Interviewer: The target is the ribonuclease P protein component from Planctomycetia, possibly one domain of it.
Target sequence: MSSRGDHQFGKEKRLLRTAQFDQVFAGKCSSADGILVVYIAPNDQLGPRIGLVVSKKVGNAVRRNRWKRRLREAFRIQQARLPENCDLIVIPRAAIEPPLERLCRSLVETARRARKKLGQRGAKQ
Starting nanobody, numbered straight along the chain: QVQLVESGGGLVQAGGSLRLSCAASGFTTSNIVRYWYRQAPGKEREWVAAIYPTDGDTEYADSVKGRFTISRDNAKNTVYLQMNSLKPEDTAVYYCYVGYPNDYWGQGTQVTVSA

Backbone model:
């Protein structure tokens, strides 16, 4: 049995409270590509946690819910390749969601890039 | 107590090679990401390489790709950075790092590449 969400996308893997989101944004560490912006902060958890911010600018409620569903699926599939011990806020930049494979690559690449930036900034003290 | 200890630094001529080691103690690192960073005098710290728990999953900064190789020996709780074709621009203090369970940095090992 794998601990990497082969069961599902439980509450322990999600950012749910406003304070959790505020803490990640306060760290001001992010990376982006043409599809996503990803903010990152360290956490004390074994696995990554994810919060989704899908703006009304990407579309109506149906479109926004589709984006959220696709992002959760990408996270579930890619958990093992995402940085450990971090909270991620994922923000879609486009109205039209890409194919799942492209979204998965974008998520892993942007999250890993953000994690490297986090180590560069101020972990020395 | 959790410690990361780098070794293997030194003075080398351009074109030469060095192998850095980072031994971890006080915790098991086989299921976490291991990183190398470096900091040249007067510059900000920069990421160099990472090795992920998933087999064959490594990444390198563009400036070292093709010249440096990160590897791990989980039985020894140790990661290595094989540095080939060294350039004066590679001169820096090299640090190993992990982000789990907290941020831990090694003390650093000096690499100096002379022209």
């Amino acid at each position: 049995m794998s601990s990497r969400g082969d069961h599902q996308f439980g509450k322990e893997k999600r950012l749910l409270r406003t304070a959790q989101f505020d803490q990640v944004f306060a760290g001001k560490c992010s990376s982006a590509d043409g599809i996503l912006v990803v903010y990152i902060a360290p956490n004390d958890q074994l696995g990554p946690r994810i919060g989704l911010v899908v703006s009304k600018k990407v579309g109506n409620a149906v479109r926004r819910n589709r984006w959220k569903r696709r992002l959760r699926e990408a996270f579930r599939i890619q958990q093992a390749r995402l940085p450990e011990n971090c909270d991620l806020i994922v923000i879609p930049r486009a109205a039209i969601e890409p194919p799942l494979e492209r979204l998965c690559r974008s998520l892993v690449e942007t999250a890993r890039r953000a994690r490297k930036k986090l180590g560069q900034r101020g972990a020395k003290q | 107590q959790v410690q990361l200890v780098e070794s293997g630094g030194g003075l080398v001529q351009a074109g030469g090679s060095l192998r850095l080691s980072c031994a971890a103690s006080g915790f098991t690192t086989s299921n976490i990401v291991r990183y190398w960073y470096r900091q040249a005098p007067g510059k900000e710290r920069e990421w160099v390489a990472a090795i992920y728990p998933t087999d064959g999953d490594t990444e390198y900064a563009d400036s070292v790709k093709g010249r440096f190789t990160i590897s791990r020996d989980n039985a020894k709780n140790t990661v290595y950075l094989q540095m080939n074709s060294l350039k004066p621009e590679d001169t820096a203090v090299y640090y190993c790092y992990v982000g789990y369970p907290n941020d831990y940095w090694g003390q650093g090992t000096q690499v100096t590449v002379s022209a």
The structures and binding outcomes discussed here are all computational predictions, not laboratory measurements.
The first mutant carries E59Q and P101Y. What happens?

Designer: The pair is strongly disfavored by the calculation, so the working design remains the start. Binder Glu59, in the second CDR loop, forms salt bridges with target Arg112 and Lys116; binder Pro101, in the third, only grazes target Asn85. The mutant gets no reliable pose, so its new contacts can't be read. Glutamine is polar but uncharged, which probably costs those salt bridges, though the two swaps aren't separated.

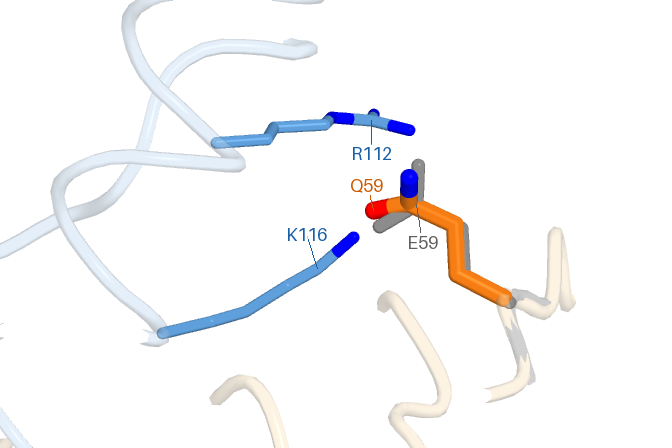
Close-up of E59Q laid onto the earlier design's pose, with the old side chain in gray, the new one in orange, and target residues Arg112 and Lys116 in blue. The close-ups each come from a single predicted structure, whose polar contacts are dashed; the description keeps to bonds found in a majority of the models.

Interviewer: Next come Y52P and D57N, both in the second CDR loop. How does that mutant fare?

Designer: Again the calculation strongly disfavors it, and the working design is unchanged. In the binder, Tyr52 lies against target Arg112 and Asp57 makes a salt bridge with the same arginine. The model can't place the mutant with confidence. Proline has no aromatic ring and asparagine no charge, so both contacts with Arg112 are probably weakened. Which loss matters more is unknown.

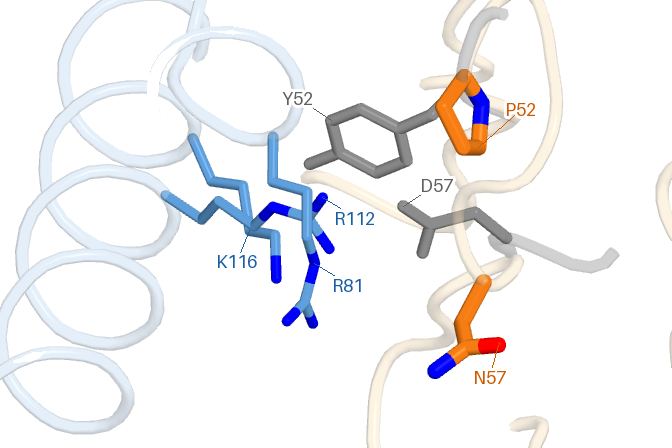
Close-up of Y52P and D57N laid onto the earlier design's pose, with target residues Arg81, Arg112 and Lys116.

Interviewer: Y100D is a single swap in the third CDR loop. What does it do?

Designer: It is strongly disfavored by the calculation and isn't kept. Binder Tyr100 rests on target Leu46 and Asn85, and no dependable pose emerges once it is aspartate. A small charged group is a likely poor substitute for an aromatic ring against a greasy leucine.

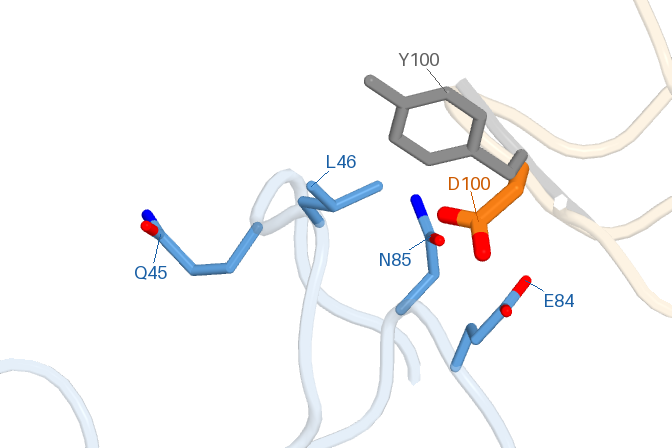
Close-up of Y100D laid onto the earlier design's pose, with target residues Gln45, Leu46, Glu84 and Asn85.

Interviewer: One position earlier, G99Y puts a large ring where there was no side chain. Does the working design take it?

Designer: No, this swap is strongly disfavored by the calculation. Binder Gly99 lightly touches target Asn85 and Arg115. With tyrosine there, the prediction doesn't settle on a pose. The added bulk may not fit this version of the loop, but that is a guess, since there are no new contacts to check it against.

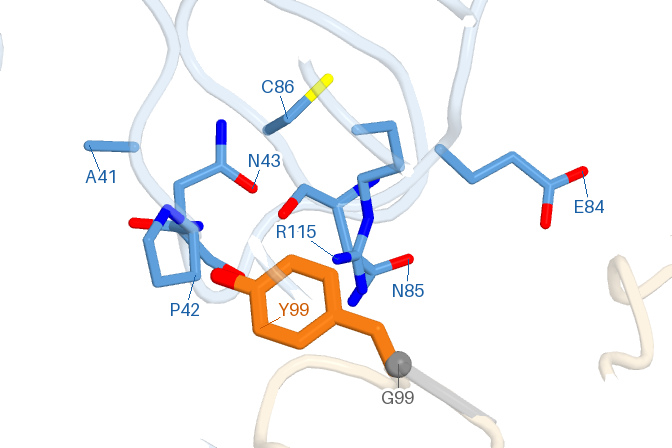
Close-up of G99Y laid onto the earlier design's pose, with target residues including Pro42, Asn43, Asn85 and Arg115.

Interviewer: Y52D returns to position 52, this time alone, and puts an acid near an arginine. What is the result?

Designer: Strongly disfavored by the calculation, even though the charges look complementary. Tyr52 of the binder packs against target Arg112, and the aspartate mutant has no confident placement. The likely reason is that a short acid can't replace the broad surface of the aromatic ring. Because the swap is made alone, the drop belongs to position 52. The working design stays put.

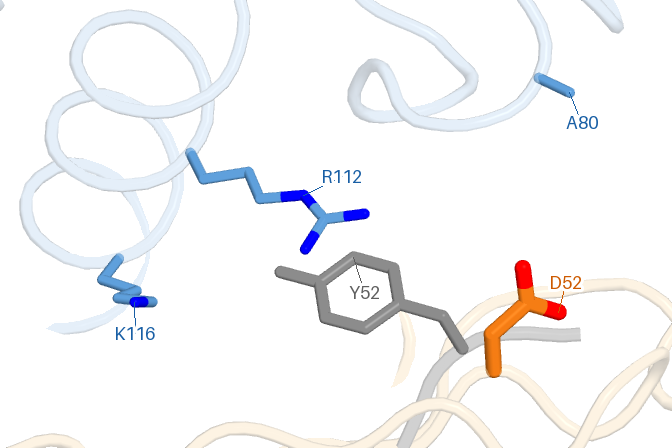
Close-up of Y52D laid onto the earlier design's pose, with target residues Ala80, Arg112 and Lys116.

Interviewer: D103N is a subtle swap, nearly the same size but without the charge. How does it do?

Designer: The calculation strongly disfavors this one too, and it is dropped. Binder Asp103, late in the third CDR loop, just brushes target Arg115, and the mutant yields no firm pose. Losing a negative charge beside an arginine could hurt, but so slight a contact doesn't really explain so large a fall.

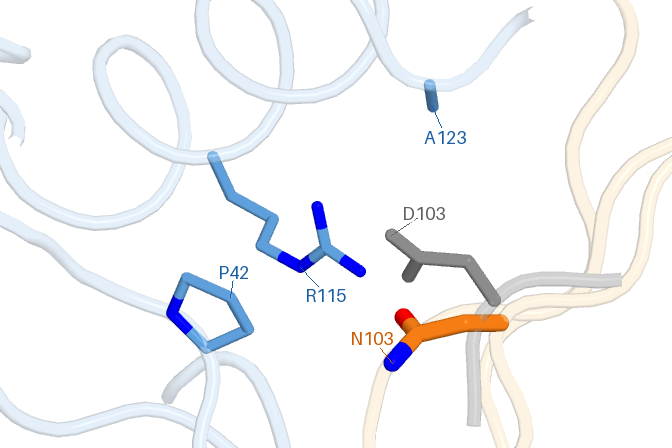
Close-up of D103N laid onto the earlier design's pose, with target residues Pro42, Arg115 and Ala123.

Interviewer: The next mutant combines I32Y, T54R and G99Y, one swap in each CDR loop. What does the model say?

Designer: This triple is disfavored by the calculation, and the working design holds. Before the swaps, binder Ile32 packs on target Glu84, Thr54 skims target Ala80, and Gly99 lightly touches target Asn85 and Arg115. Afterward the pose is too uncertain to show what replaces those contacts. The result can't be pinned on any one of the three.

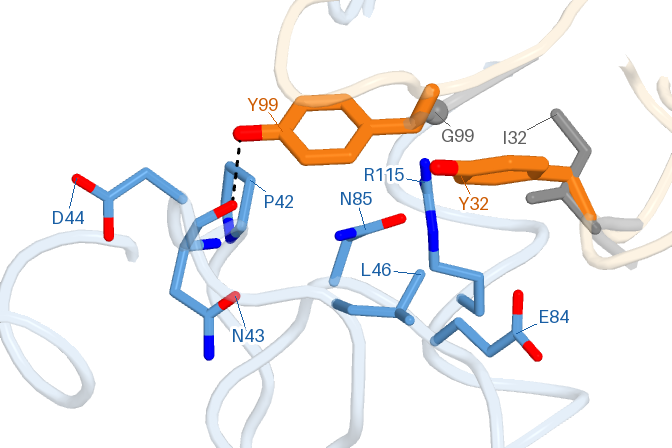
Close-up of I32Y and G99Y, with target residues including Pro42, Asn43, Glu84, Asn85 and Arg115.

Interviewer: Y52H and E59V are made together. What becomes of the second CDR loop?

Designer: The pair is strongly disfavored by the calculation and goes no further. In the working design, Tyr52 packs on target Arg112, and Glu59 has salt bridges to target Arg112 and Lys116. No trustworthy pose follows the swaps. Valine can't pair with positive charges, which probably contributes; the share due to histidine can't be told.

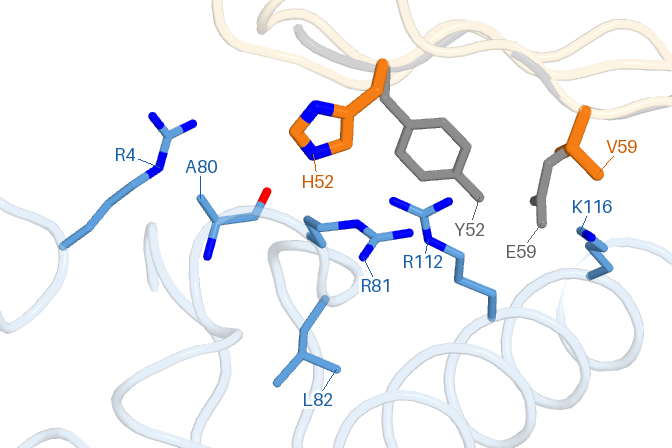
Close-up of Y52H and E59V laid onto the earlier design's pose, with target residues including Arg81, Arg112 and Lys116.

Interviewer: What about E59P, with nothing else changed?

Designer: Also strongly disfavored by the calculation, and here the fall belongs to position 59 alone. The binder's glutamate pairs with target Arg112 and Lys116, while proline has no charge to offer either. The model finds no convincing pose. Lost charge is a probable cause, but perhaps not the only one.

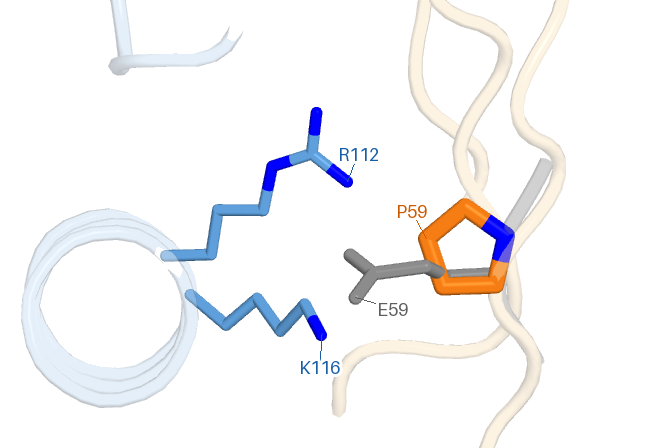
Close-up of E59P laid onto the earlier design's pose, with target residues Arg112 and Lys116.

Interviewer: N31V is in the first CDR loop. Does a small greasy side chain help there?

Designer: It is disfavored by the calculation, so asparagine stays. Binder Asn31 has no lasting contact with the target in the working design, and the valine mutant lacks a confident pose. The contacts therefore don't explain the result.

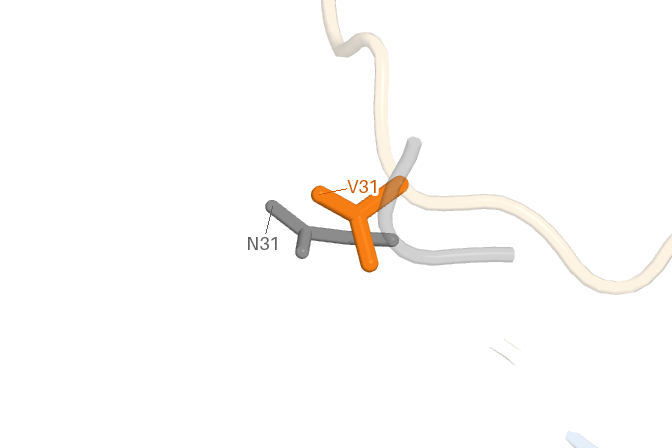
Close-up of N31V laid onto the earlier design's pose, where no target residue is near enough to be drawn.

Interviewer: Three swaps now fall in the third CDR loop: G99D, N102Q and D103P. What is the outcome?

Designer: The calculation strongly disfavors the mutant, leaving the working design as it was. All three binder residues touch the target only lightly: Gly99 at Asn85 and Arg115, Asn102 at Asp44, and Asp103 at Arg115. The new loop isn't placed reliably. D103P removes a negative charge near Arg115, which may count against it, but the swaps can't be judged separately.

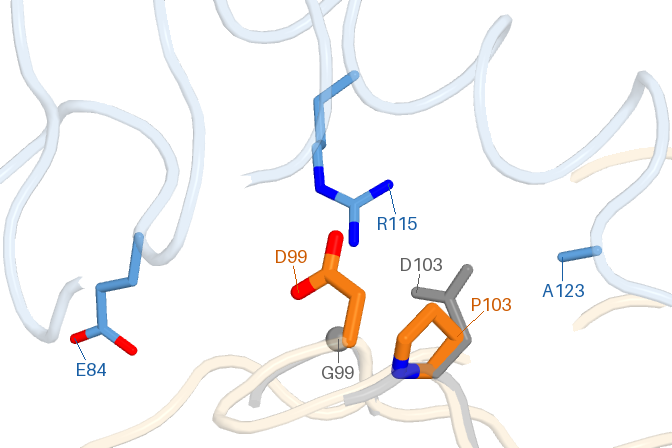
Close-up of G99D and D103P laid onto the earlier design's pose, with target residues Glu84, Arg115 and Ala123.

Interviewer: N31D, Y35N and Y52L come together. How are they received?

Designer: They are strongly disfavored by the calculation, and none is kept. Binder Asn31 has no steady partner, Tyr35 just reaches target Arg115, and Tyr52 packs on target Arg112. The mutant has no secure pose. Two aromatic rings near arginines are lost at once, a plausible cause, though the trio doesn't show which swap does the damage.

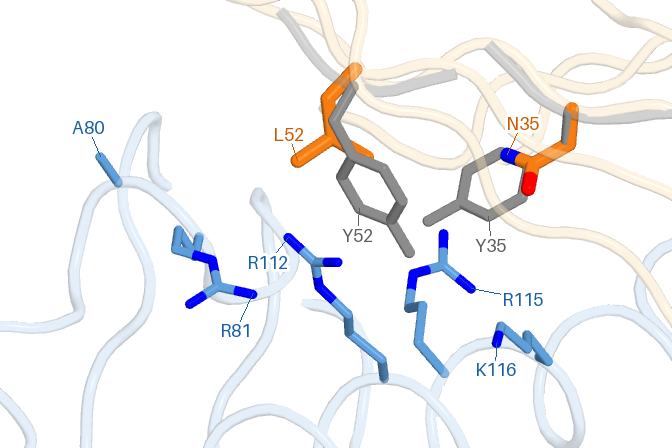
Close-up of Y35N and Y52L laid onto the earlier design's pose, with target residues including Arg81, Arg112, Arg115 and Lys116.

Interviewer: T54R is now tried by itself. What does the arginine do?

Designer: This swap is favored by the calculation, and Arg54 enters the working design. The contacts hardly account for it: binder Thr54 grazes target Ala80, and so does the arginine. The credit belongs to this one swap, but its cause stays open.

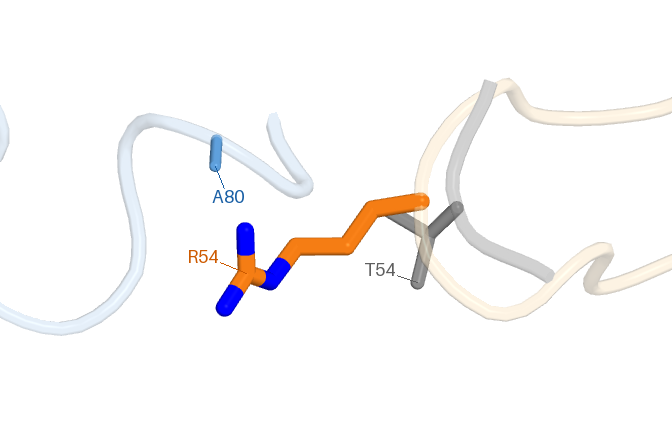
Close-up of T54R, with target residue Ala80.

Interviewer: With Arg54 in place, P101R adds another arginine, in the third CDR loop. Is there a change?

Designer: Hardly any: it is neither favored nor disfavored by the calculation, so proline stays. Binder Pro101 only skims target Asp44 and Asn85. Arg101 packs on target Leu46, and its backbone hydrogen-bonds to Asn85, while binder Arg54 now packs on target Ala80. These extra contacts bring no predicted gain, and the model doesn't show why.

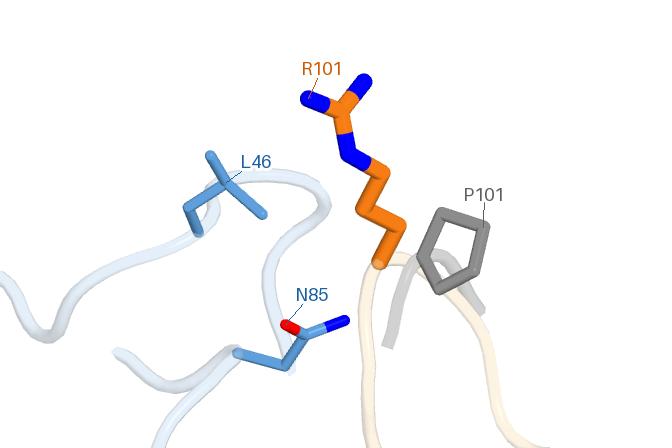
Close-up of P101R, with target residues Leu46 and Asn85.

Interviewer: V33R and E59Q are paired next. What is the verdict?

Designer: Strongly disfavored by the calculation; both are left out. Binder Val33, in the first CDR loop, packs on target Glu84 and hydrogen-bonds to it through its backbone. Binder Glu59 holds a salt bridge with target Lys116 in this working design. No solid pose survives the swaps. Loss of the charge at position 59 is a likely factor, but the effect of Arg33 can't be separated from it.

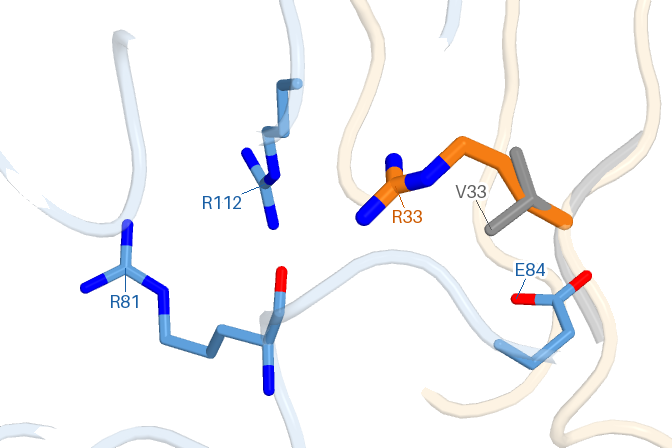
Close-up of V33R laid onto the earlier design's pose, with target residues Arg81, Glu84 and Arg112.

Interviewer: D55V and G99Y come next, so Tyr99 is tried again, now beside Arg54. How does the calculation see it?

Designer: It is favored by the calculation, and both swaps join the working design. Binder Asp55 had no steady contact, whereas Val55 packs on target Ala80 and Arg81. Gly99 had a backbone hydrogen bond to target Asn85; Tyr99 packs on Pro42, Asn85 and Arg115, and its side chain hydrogen-bonds to the backbone of Asn43. Arg54 now forms a salt bridge with target Glu84, Asp57 packs on target Arg112, and Glu59 regains a salt bridge with that arginine. Binder Asp103 loses its salt bridge with target Arg115. The wider nonpolar and aromatic surface probably helps, but the two swaps share the credit.

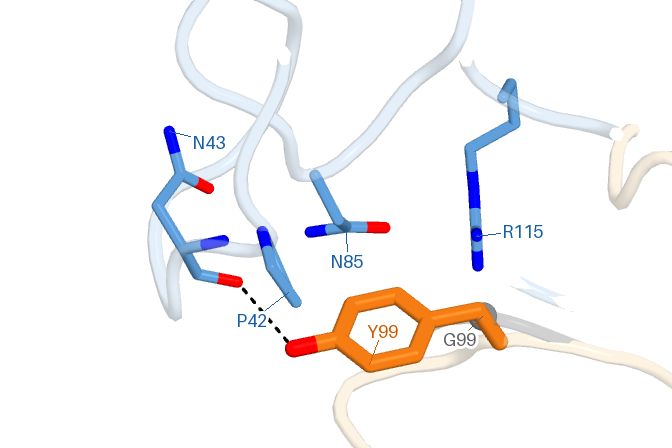
Close-up of G99Y, with target residues Pro42, Asn43, Asn85 and Arg115.

Interviewer: And the mutant with N31R, P101R and D103N, the last two of which have each been tried alone?

Designer: Together they are favored by the calculation, and all three are carried forward. Binder Asn31 barely met target Glu84; Arg31 makes a salt bridge with it, a natural match of opposite charges and a plausible help. Position 101 shifts from a light touch on target Asn43 to one on Asn85, and Asn103 keeps only a faint contact with Arg115. Elsewhere, binder Glu44 gains contacts with target Gln120 and Lys124, and the backbone of Arg45 hydrogen-bonds to Gln120. Trp47 loses its backbone hydrogen bond to Gln120, and Trp105 its packing on Gly119. No single swap can claim the gain.

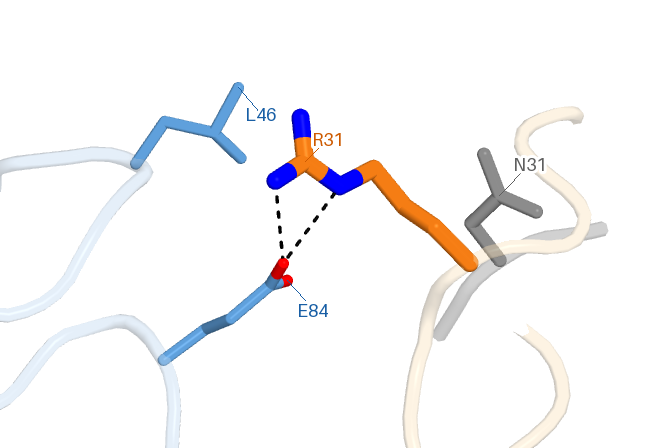
Close-up of N31R, with target residues Leu46 and Glu84.

Interviewer: Which design stands at the end?

Designer: That last mutant is the overall best, strongly favored by the calculation over the start, with a confident predicted interface. It carries N31R, T54R, D55V, G99Y, P101R and D103N.
Final design: QVQLVESGGGLVQAGGSLRLSCAASGFTTSRIVRYWYRQAPGKEREWVAAIYPRVGDTEYADSVKGRFTISRDNAKNTVYLQMNSLKPEDTAVYYCYVYYRNNYWGQGTQVTVSA

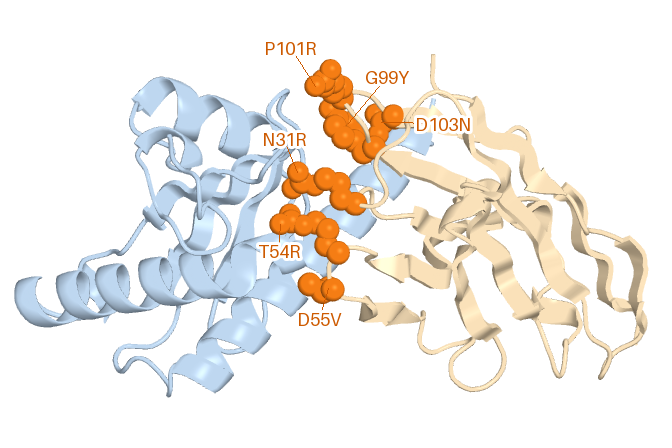
The whole final complex, with the target in pale blue, the binder in pale orange, and the side chains that differ from the start as orange spheres.

Interviewer: So what does this target want from a binder?

Designer: The predictions favor matching its charges. Target Arg81, Arg112, Lys116 and Lys124 offer positive charge, met in the final model by binder Asp57, Glu59 and Glu44. Keep the acid at 59: glutamine, valine and proline are all strongly disfavored there, although only proline is tested alone. Asparagine at 57 is disfavored too, but only alongside Y52P.

Target Glu84 is the opposite case, and arginines at binder positions 31 and 54 pair with it in the final model. T54R is favored alone; N31R is favored only in company. Valine at 31 is disfavored, and aspartate there appears only in a disfavored trio.

Keep an aromatic at 52, against target Arg112. Aspartate is strongly disfavored there alone, and so are proline, histidine and leucine in combinations. Tyr100 shouldn't become aspartate, at least in the starting design. Val55 and Tyr99 add packing, on target Ala80 and Arg81 and around Pro42 respectively, but their benefit is shown only jointly, with Arg54 present. Tyr99 alone is strongly disfavored in the start.

Positions 101 and 103 call for caution. P101R alone changes little, and D103N alone is strongly disfavored in the start yet is accepted in the final set, so context seems to matter. Binder Tyr37, Trp47, Tyr97 and Trp105 also touch the target in the final model. None of them is ever swapped, so keeping them is the prudent choice rather than a tested rule.